Fitting a minibinder to a bacterial DUF4176 protein

How can a helical protein grip a surface that is part oil and part charge? The site on this target, a bacterial DUF4176 domain-containing protein, mixes phenylalanine, leucine and valine with acids, lysines and exposed loop backbone. A binder has to cover the nonpolar groups while compensating any polar group that it cuts off from water.

The target sequence is: MQNNINDLLPIGSVVLLKEGTKKAMVFGVKQVDKASETEFDYIGVVYPEGNLGDGSQFFFNHDAIEEVFFRGYEDDERKVFVEKIKEYYDKL

The starting binder, 92 residues long, is: MEEEVRRLFEELAEKLSELPDWLQLIVETANELAEEGVPEGDVSAIAQILNFLAAGSKAAAREMFDRVPEEDREYIMRILRLFLEDLERKLQ

Predicted starting complex, target first:
Amino acid sequence: MQNNINDLLPIGSVVLLKEGTKKAMVFGVKQVDKASETEFDYIGVVYPEGNLGDGSQFFFNHDAIEEVFFRGYEDDERKVFVEKIKEYYDKL
Amino acid sequence: MEEEVRRLFEELAEKLSELPDWLQLIVETANELAEEGVPEGDVSAIAQILNFLAAGSKAAAREMFDRVPEEDREYIMRILRLFLEDLERKLQ
Repeated sequence: MQNNINDLLPIGSVVLLKEGTKKAMVFGVKQVDKASETEFDYIGVVYPEGNLGDGSQFFFNHDAIEEVFFRGYEDDERKVFVEKIKEYYDKL
Repeated sequence: MEEEVRRLFEELAEKLSELPDWLQLIVETANELAEEGVPEGDVSAIAQILNFLAAGSKAAAREMFDRVPEEDREYIMRILRLFLEDLERKLQ
């Protein structure tokens, strides 16, 4: 129903967006899109080309994802990062 | 403006899908707009919309457009129409 921070994909995950024909890679999470002044779950880049500069980045939410082809790397460092995100949103 | 946006986005998606190097073109366009003094938020919105359209994600493109501040939407539409005209010339 609502976005769950525990459901966030790790950076490096490769996904296909609904109706899309080109895969994307998760480049960052919980980022504010300057264009819309809106926070999105993900900022992505086109797979496999990657980041070619500001013109190759785009924002989307978890519910825009059709399929996950690869889940990115996870370790204790990432778990700590996710806990910090949860703490930030709990204080709001 | 809804029908006008729908038609423009359909034409852009169609024309971009005909270009094997559409990602490079979008990146170059974003750089040119920035050099011409187009505000950073508008450049970002245009690049995101074009990336979504080229990748076939029309719903994501429309959602991005609808989240742009209302006062910027006509300006963004004007730039997108000029971009379409350039695309049509390249494809002749």

Every structure here, and every gain, loss or tie, is estimated by computation rather than measured. Each design mutates the running best, which at first is the starting binder. Mutations are always in the binder, and target residues are identified as such.

What does Gly56Pro do to a binder loop that just grazes target Glu19, Gly20 and Thr21? It is predicted to be very damaging, and no reliable complex emerges. The loop may need a backbone shape that glycine adopts easily and the proline ring forbids.

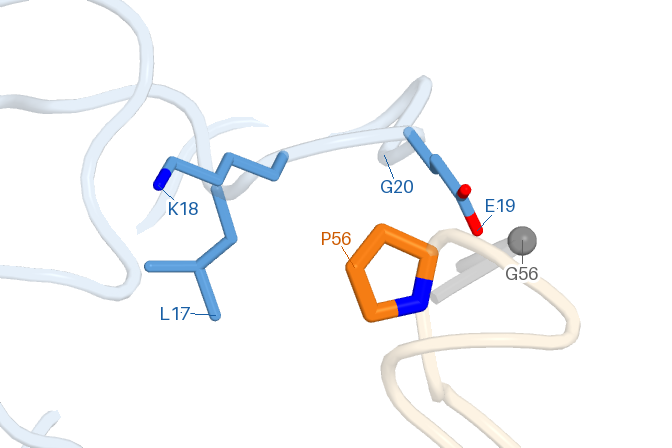
Gly56Pro is overlaid on the earlier pose, with the old residue gray, the new one orange, and target Leu17, Lys18, Glu19 and Gly20 blue. Here and below, any dashes link polar atoms that lie close in one sampled model; the text counts only contacts that most of the models share.

How about Glu40Asp/Phe52Arg in helix 3, where Glu40 pairs with target Lys34 near target Asp54, and Phe52 rests on target Leu17 and Phe58? This design is far less likely to bind, by the model, and its placement is uncertain. Putting a charge on a nonpolar patch is a plausible cause, though the two mutations are not separated.

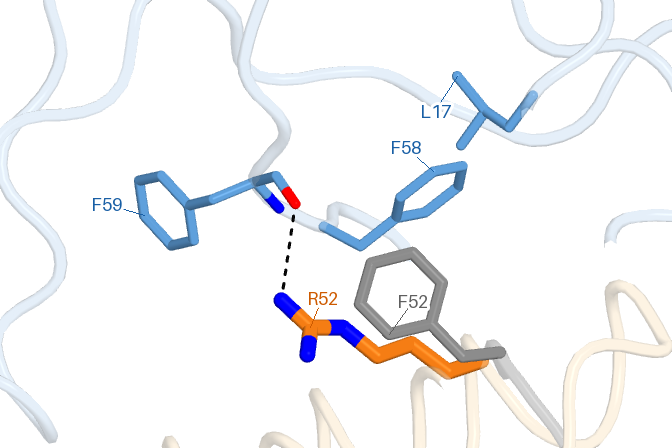
Phe52Arg is shown with target Leu17, Phe58 and Phe59.

What follows from Ala55Arg, at a helix 3 residue whose backbone hydrogen-bonds to target Thr21? The change is computed to be strongly unfavorable. With no dependable structure, one can only infer that a charged side chain is a poor neighbor for target Val46 and Phe58.

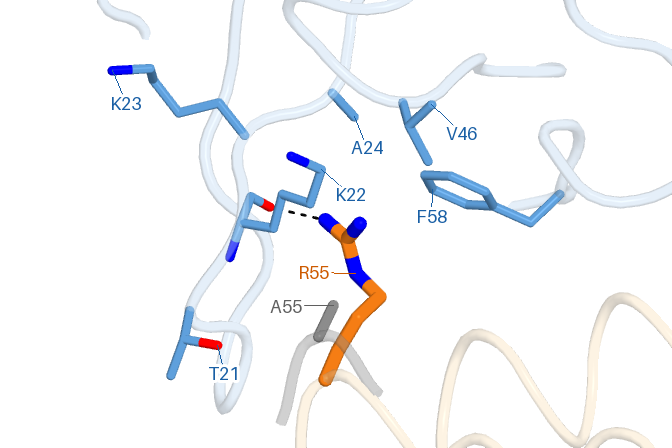
Ala55Arg is shown with target Thr21, Lys22, Val46 and Phe58.

What if Phe52Gly removes the ring that lies against target Leu17 and Phe58? Binding becomes much less likely, by the model, and the binder has no clear position. Glycine probably leaves the patch uncovered and may also loosen the helix.

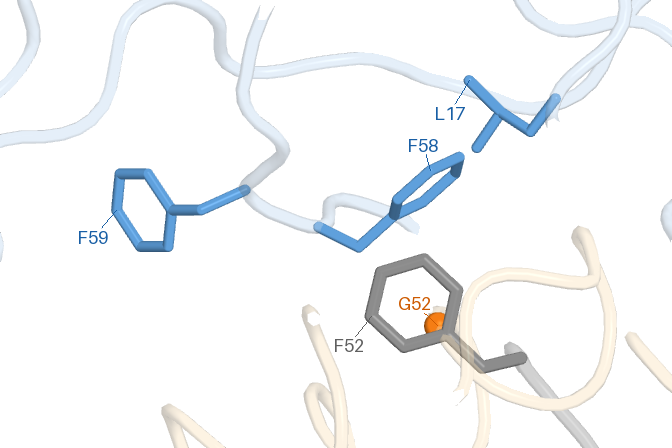
Phe52Gly appears beside target Leu17, Phe58 and Phe59.

How does Gly56His fare in the loop that skims target Glu19 through Thr21? It is predicted to be severely damaging, with no trustworthy docking. Histidine and proline are very different, so their shared outcome suggests that glycine's flexibility or small size is what matters.

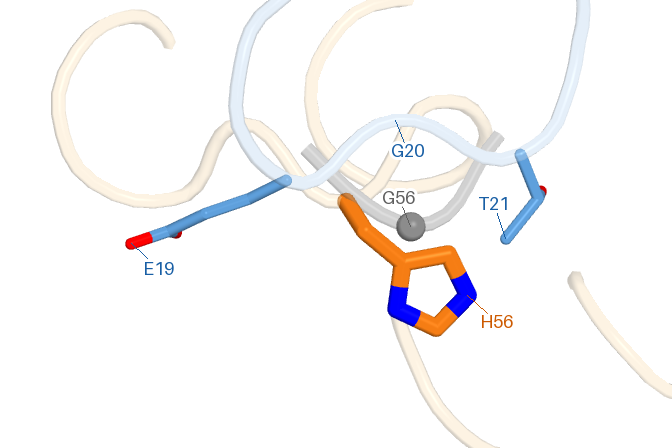
Gly56His appears beside target Glu19, Gly20 and Thr21.

What comes of Arg67Asp, where the helix 4 arginine leans on target Phe40? The result is computed to be highly unfavorable, and the complex is unresolved. Arginine can lay its long, positive side chain across an aromatic ring, which a short, negative aspartate probably cannot imitate.

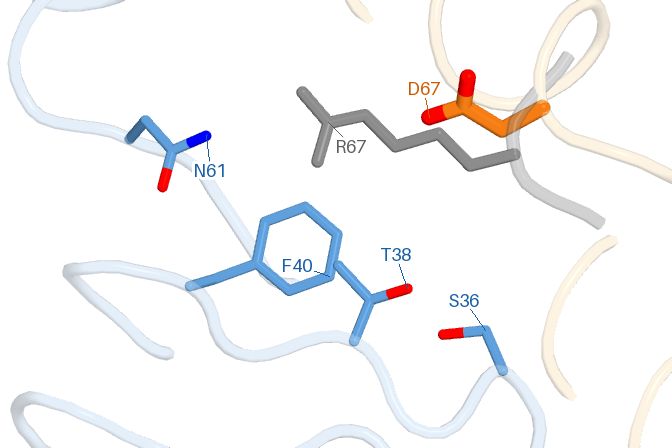
Arg67Asp is drawn with target Ser36, Thr38, Phe40 and Asn61.

What does Gln48Leu do, given that this helix 3 glutamine touches target Phe58 and Phe59 and hydrogen-bonds to target Asp33 and the Phe59 backbone? The design is far less likely to bind, by the model, and finds no convincing fit. Leucine suits aromatic neighbors, but its side chain cannot make hydrogen bonds, which is the likely cost.

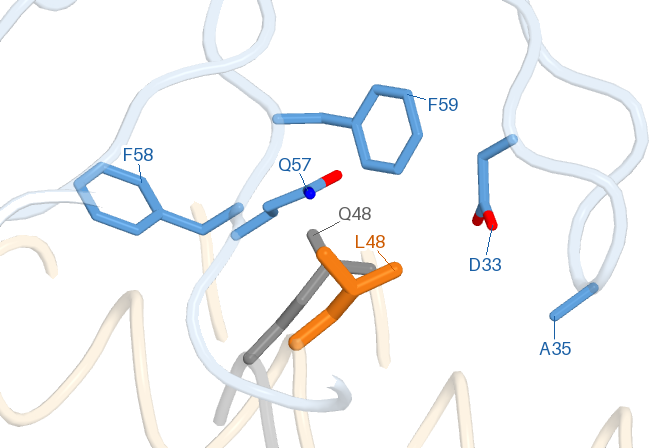
Gln48Leu is drawn with target Asp33, Phe58 and Phe59.

And Gln48Ile, which gives a different shape to that same partner of target Asp33, Phe58 and Phe59? It too is predicted to be very damaging, again without a reliable complex. The agreement between two nonpolar replacements points to a need for the glutamine amide.

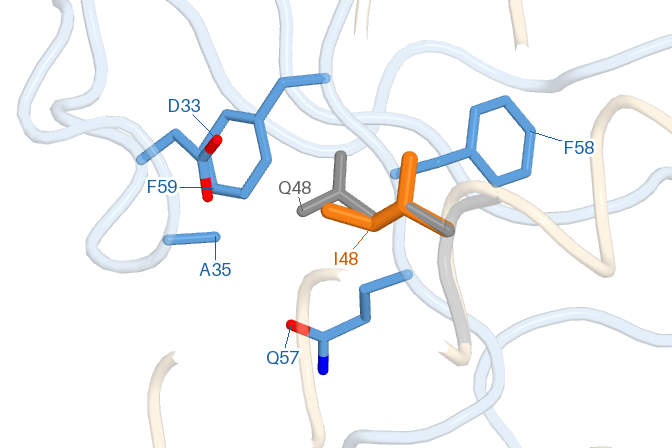
Gln48Ile is overlaid on the earlier pose near target Asp33, Phe58 and Phe59.

What is the effect of Ile26Thr, at a helix 2 residue that only brushes target Gly55? It is computed to be strongly unfavorable, leaving the binding mode uncertain. So faint a contact does not explain this; perhaps isoleucine supports the binder's own fold.

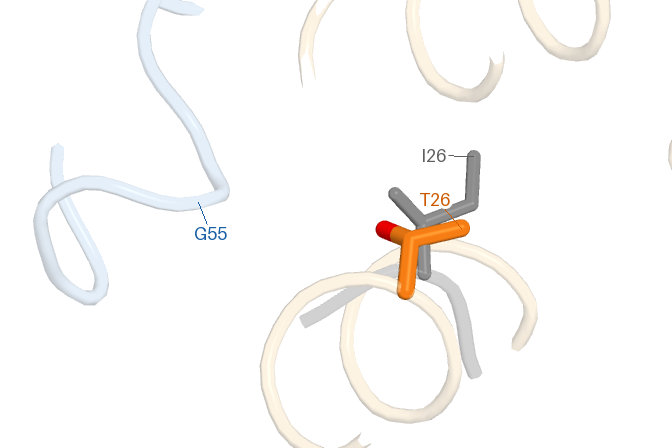
Ile26Thr is shown next to target Gly55.

How does Met64Arg play out in helix 4, where methionine makes only glancing contact with target Asp33, Phe40 and Phe59? This design is far more likely to bind, by the model, and becomes the running best. Arg64 forms a salt bridge with target Asp33, probably anchoring a loosely held spot. Elsewhere, binder Ala55, Ser57 and Lys58 gain contacts with target Lys22, Leu17 and Glu19, respectively. Binder Glu40 loses both its bridge to target Lys34 and its closeness to the like-charged target Asp54.

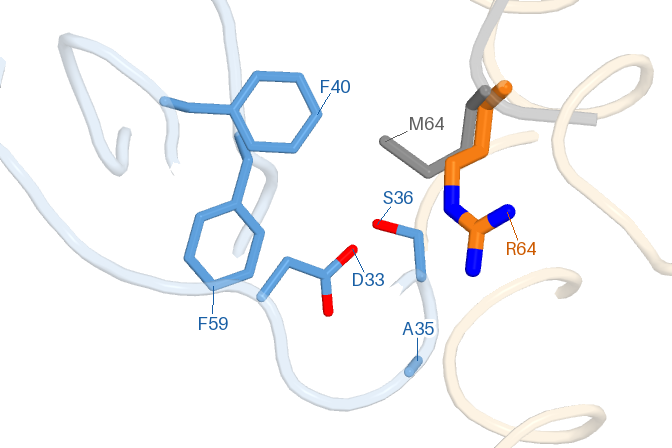
Met64Arg is shown with target Asp33, Ser36, Phe40 and Phe59.

With Arg64 carried forward, what does Val27Gly do where helix 2 meets target Gly55 and Ser56? It is predicted to be severely damaging, and no clear arrangement of the pair results. Glycine likely sacrifices both the fit against this target loop and some helix stability.

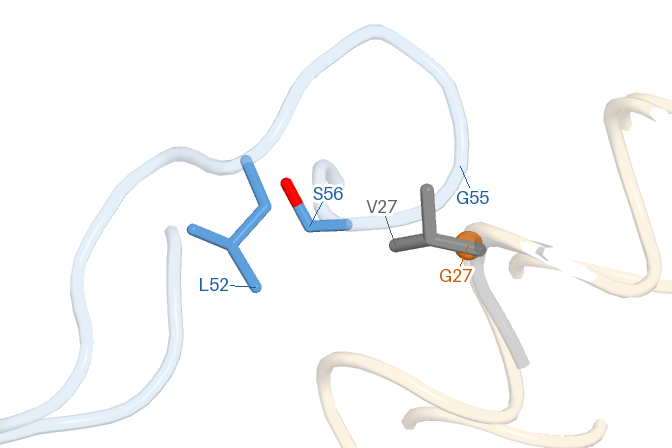
Val27Gly is overlaid on the earlier pose near target Leu52, Gly55 and Ser56.

What happens when Phe52Trp enlarges the ring on target Leu17 and Phe58? The swap is computed to be highly unfavorable, with no dependable placement. Taken with glycine and arginine, it suggests that this spot wants a nonpolar group of about phenylalanine's size.

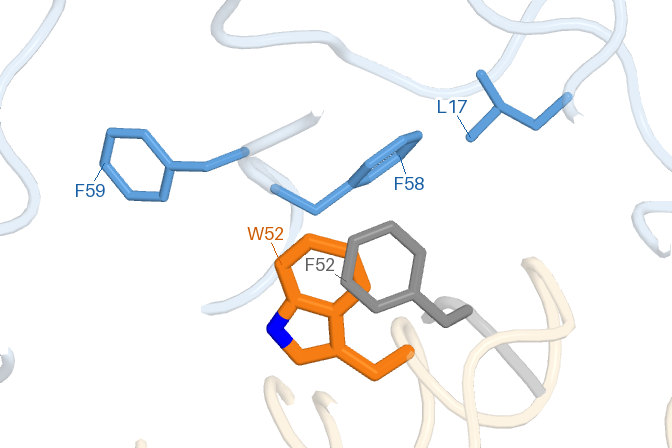
Phe52Trp is drawn with target Leu17, Phe58 and Phe59.

What about Lys58Asn, at a helix 4 residue that hydrogen-bonds through its backbone to target Glu19? The design is less likely to bind, by the model. Asn58 hardly reaches that glutamate, and binder Ser57 slips off target Leu17. The lysine's positive charge may help hold the acid near the backbone.

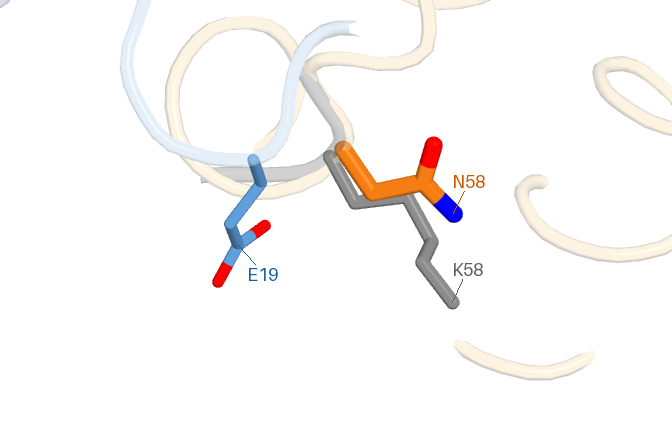
Lys58Asn is shown next to target Glu19.

How does Leu23Glu fare, where the helix 2 leucine nestles among target Val46, Glu49, Leu52 and Ser56? It is predicted to be very damaging. Glu23 gains a salt bridge with target Lys22, but sits near the negative target Glu49 and lets go of target Leu52 and Ser56. Among other shifts, binder Ser57 loses target Leu17 and Lys18. Repulsion and lost nonpolar contact probably outweigh the new ion pair.

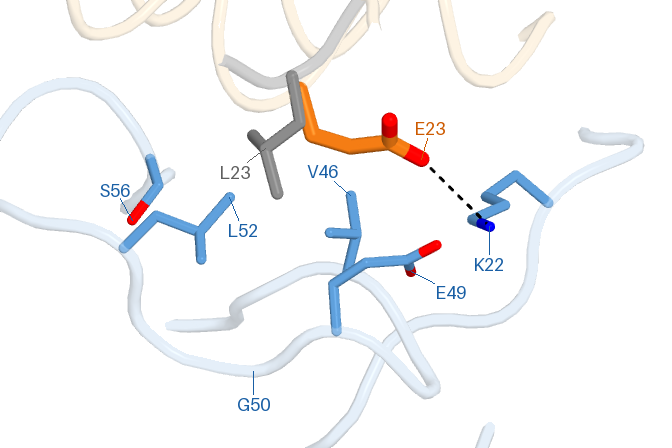
Leu23Glu appears among target Lys22, Val46, Glu49, Leu52 and Ser56.

What results from Trp22Leu/Gly56Ser, which alters both the ring on target Lys22 and Val46 and the loop grazing target Glu19 through Thr21? The pair is computed to be strongly unfavorable and yields no credible complex. The other Gly56 replacements make serine a suspect, but losing the broad ring could also contribute.

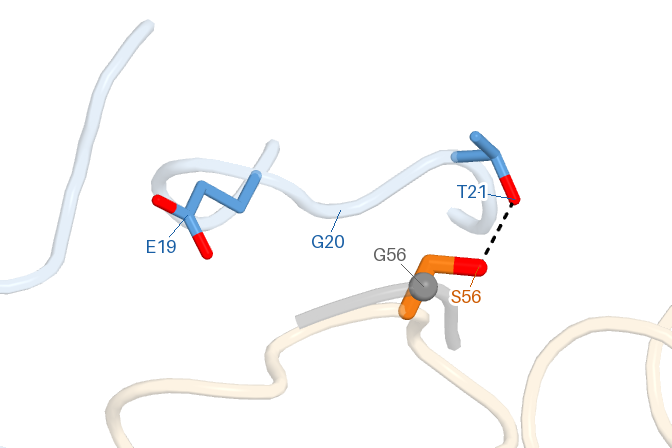
Gly56Ser appears beside target Glu19, Gly20 and Thr21.

What does Ala59Val/Ala60Gln do in helix 4, where the Ala59 backbone hydrogen-bonds to target Glu19 and Ala60 has no lasting contact? The pair is predicted to be advantageous, and both mutations join the running best. Val59 now lies against target Glu19 and Gln60 reaches target Ala64, although the backbone bonds from binder positions 58 and 59 to that glutamate lapse. Wider side-chain contact may explain the gain, but neither mutation can be credited alone.

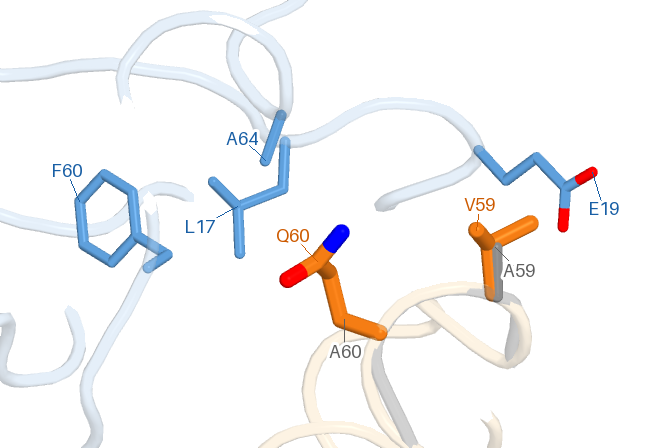
Ala59Val/Ala60Gln is shown with target Leu17, Glu19, Phe60 and Ala64.

What follows from Ala55Leu, now that the alanine touches target Lys22 and bonds backbone to backbone with target Thr21 and Lys22? The mutation is computed to be favorable and is carried forward. Leu55 keeps those backbone pairings, drops a separate bond to target Thr21, and extends onto target Val46 and Phe58. The backbones of binder Lys58 and Val59 again bond to target Glu19. There seems to be room here for a nonpolar side chain, in contrast to arginine, though that was tried on the starting binder.

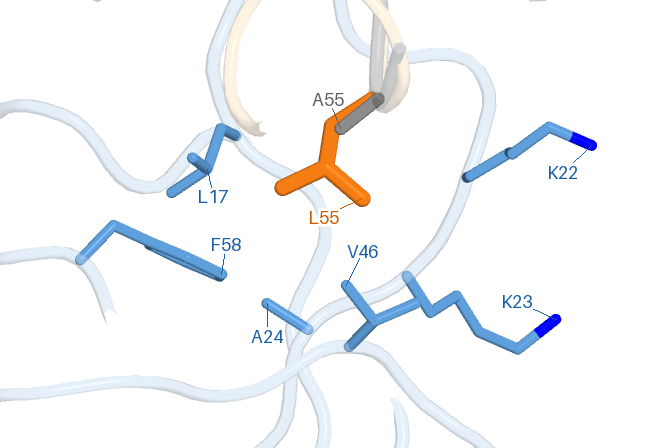
Ala55Leu is drawn with target Leu17, Lys22, Val46 and Phe58.

How about Trp22Phe/Ala34Glu in helix 2, where Trp22 covers target Lys22 and Val46 and Ala34 has no regular target partner? The pair is predicted to be tolerated, with about the same prospect of binding, so the running best stays unchanged. Phe22 covers the same residues and Glu34 remains out of contact. Binder Asn51 gains target Ser56, while Gln48 stops pressing on target Phe59 and Lys58 loses its bond to target Glu19. The smaller ring appears sufficient, at least in this pairing.

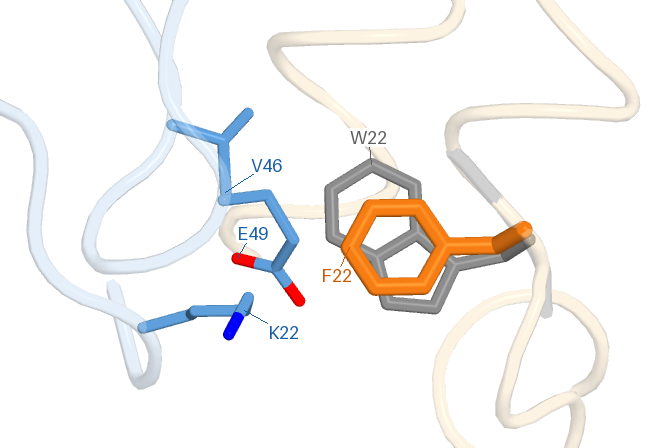
Trp22Phe is shown with target Lys22, Val46 and Glu49.

The best design overall carries Ala55Leu/Ala59Val/Ala60Gln/Met64Arg. By the model, it is far more likely to bind than the starting binder, and its interface is predicted with confidence.

Its sequence is: MEEEVRRLFEELAEKLSELPDWLQLIVETANELAEEGVPEGDVSAIAQILNFLALGSKVQARERFDRVPEEDREYIMRILRLFLEDLERKLQ

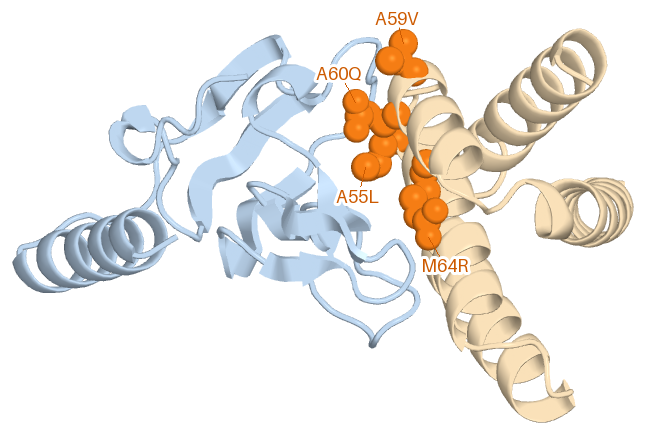
The whole final complex is shown with the target pale blue, the binder pale orange and the mutated side chains as orange spheres.

What, then, does this target want from a binder? The predictions favor a fitted nonpolar center: Phe52 on target Leu17 and Phe58, Leu55 on target Val46 and Phe58, Leu23 and an aromatic residue 22 around target Val46, and Val27 against target Ser56. Around it they favor specific partners, with the Gln48 amide bonding to target Asp33 and the Phe59 backbone, Arg64 pairing with that same aspartate, and Arg67 lying on target Phe40. Near the target's Glu19 loop, they favor keeping Gly56 and Lys58 and adding Val59 and Gln60 together.

The predictions argue against charges at binder positions 23 and 55, and probably 52, against nonpolar replacements for Gln48, and against aspartate at 67. They also discourage removing or enlarging the Phe52 ring and cutting Val27 back to glycine. Even Gly56 and Ile26, which scarcely meet the target, are predicted to be best left alone, so light contact is no sign that a position is free to change.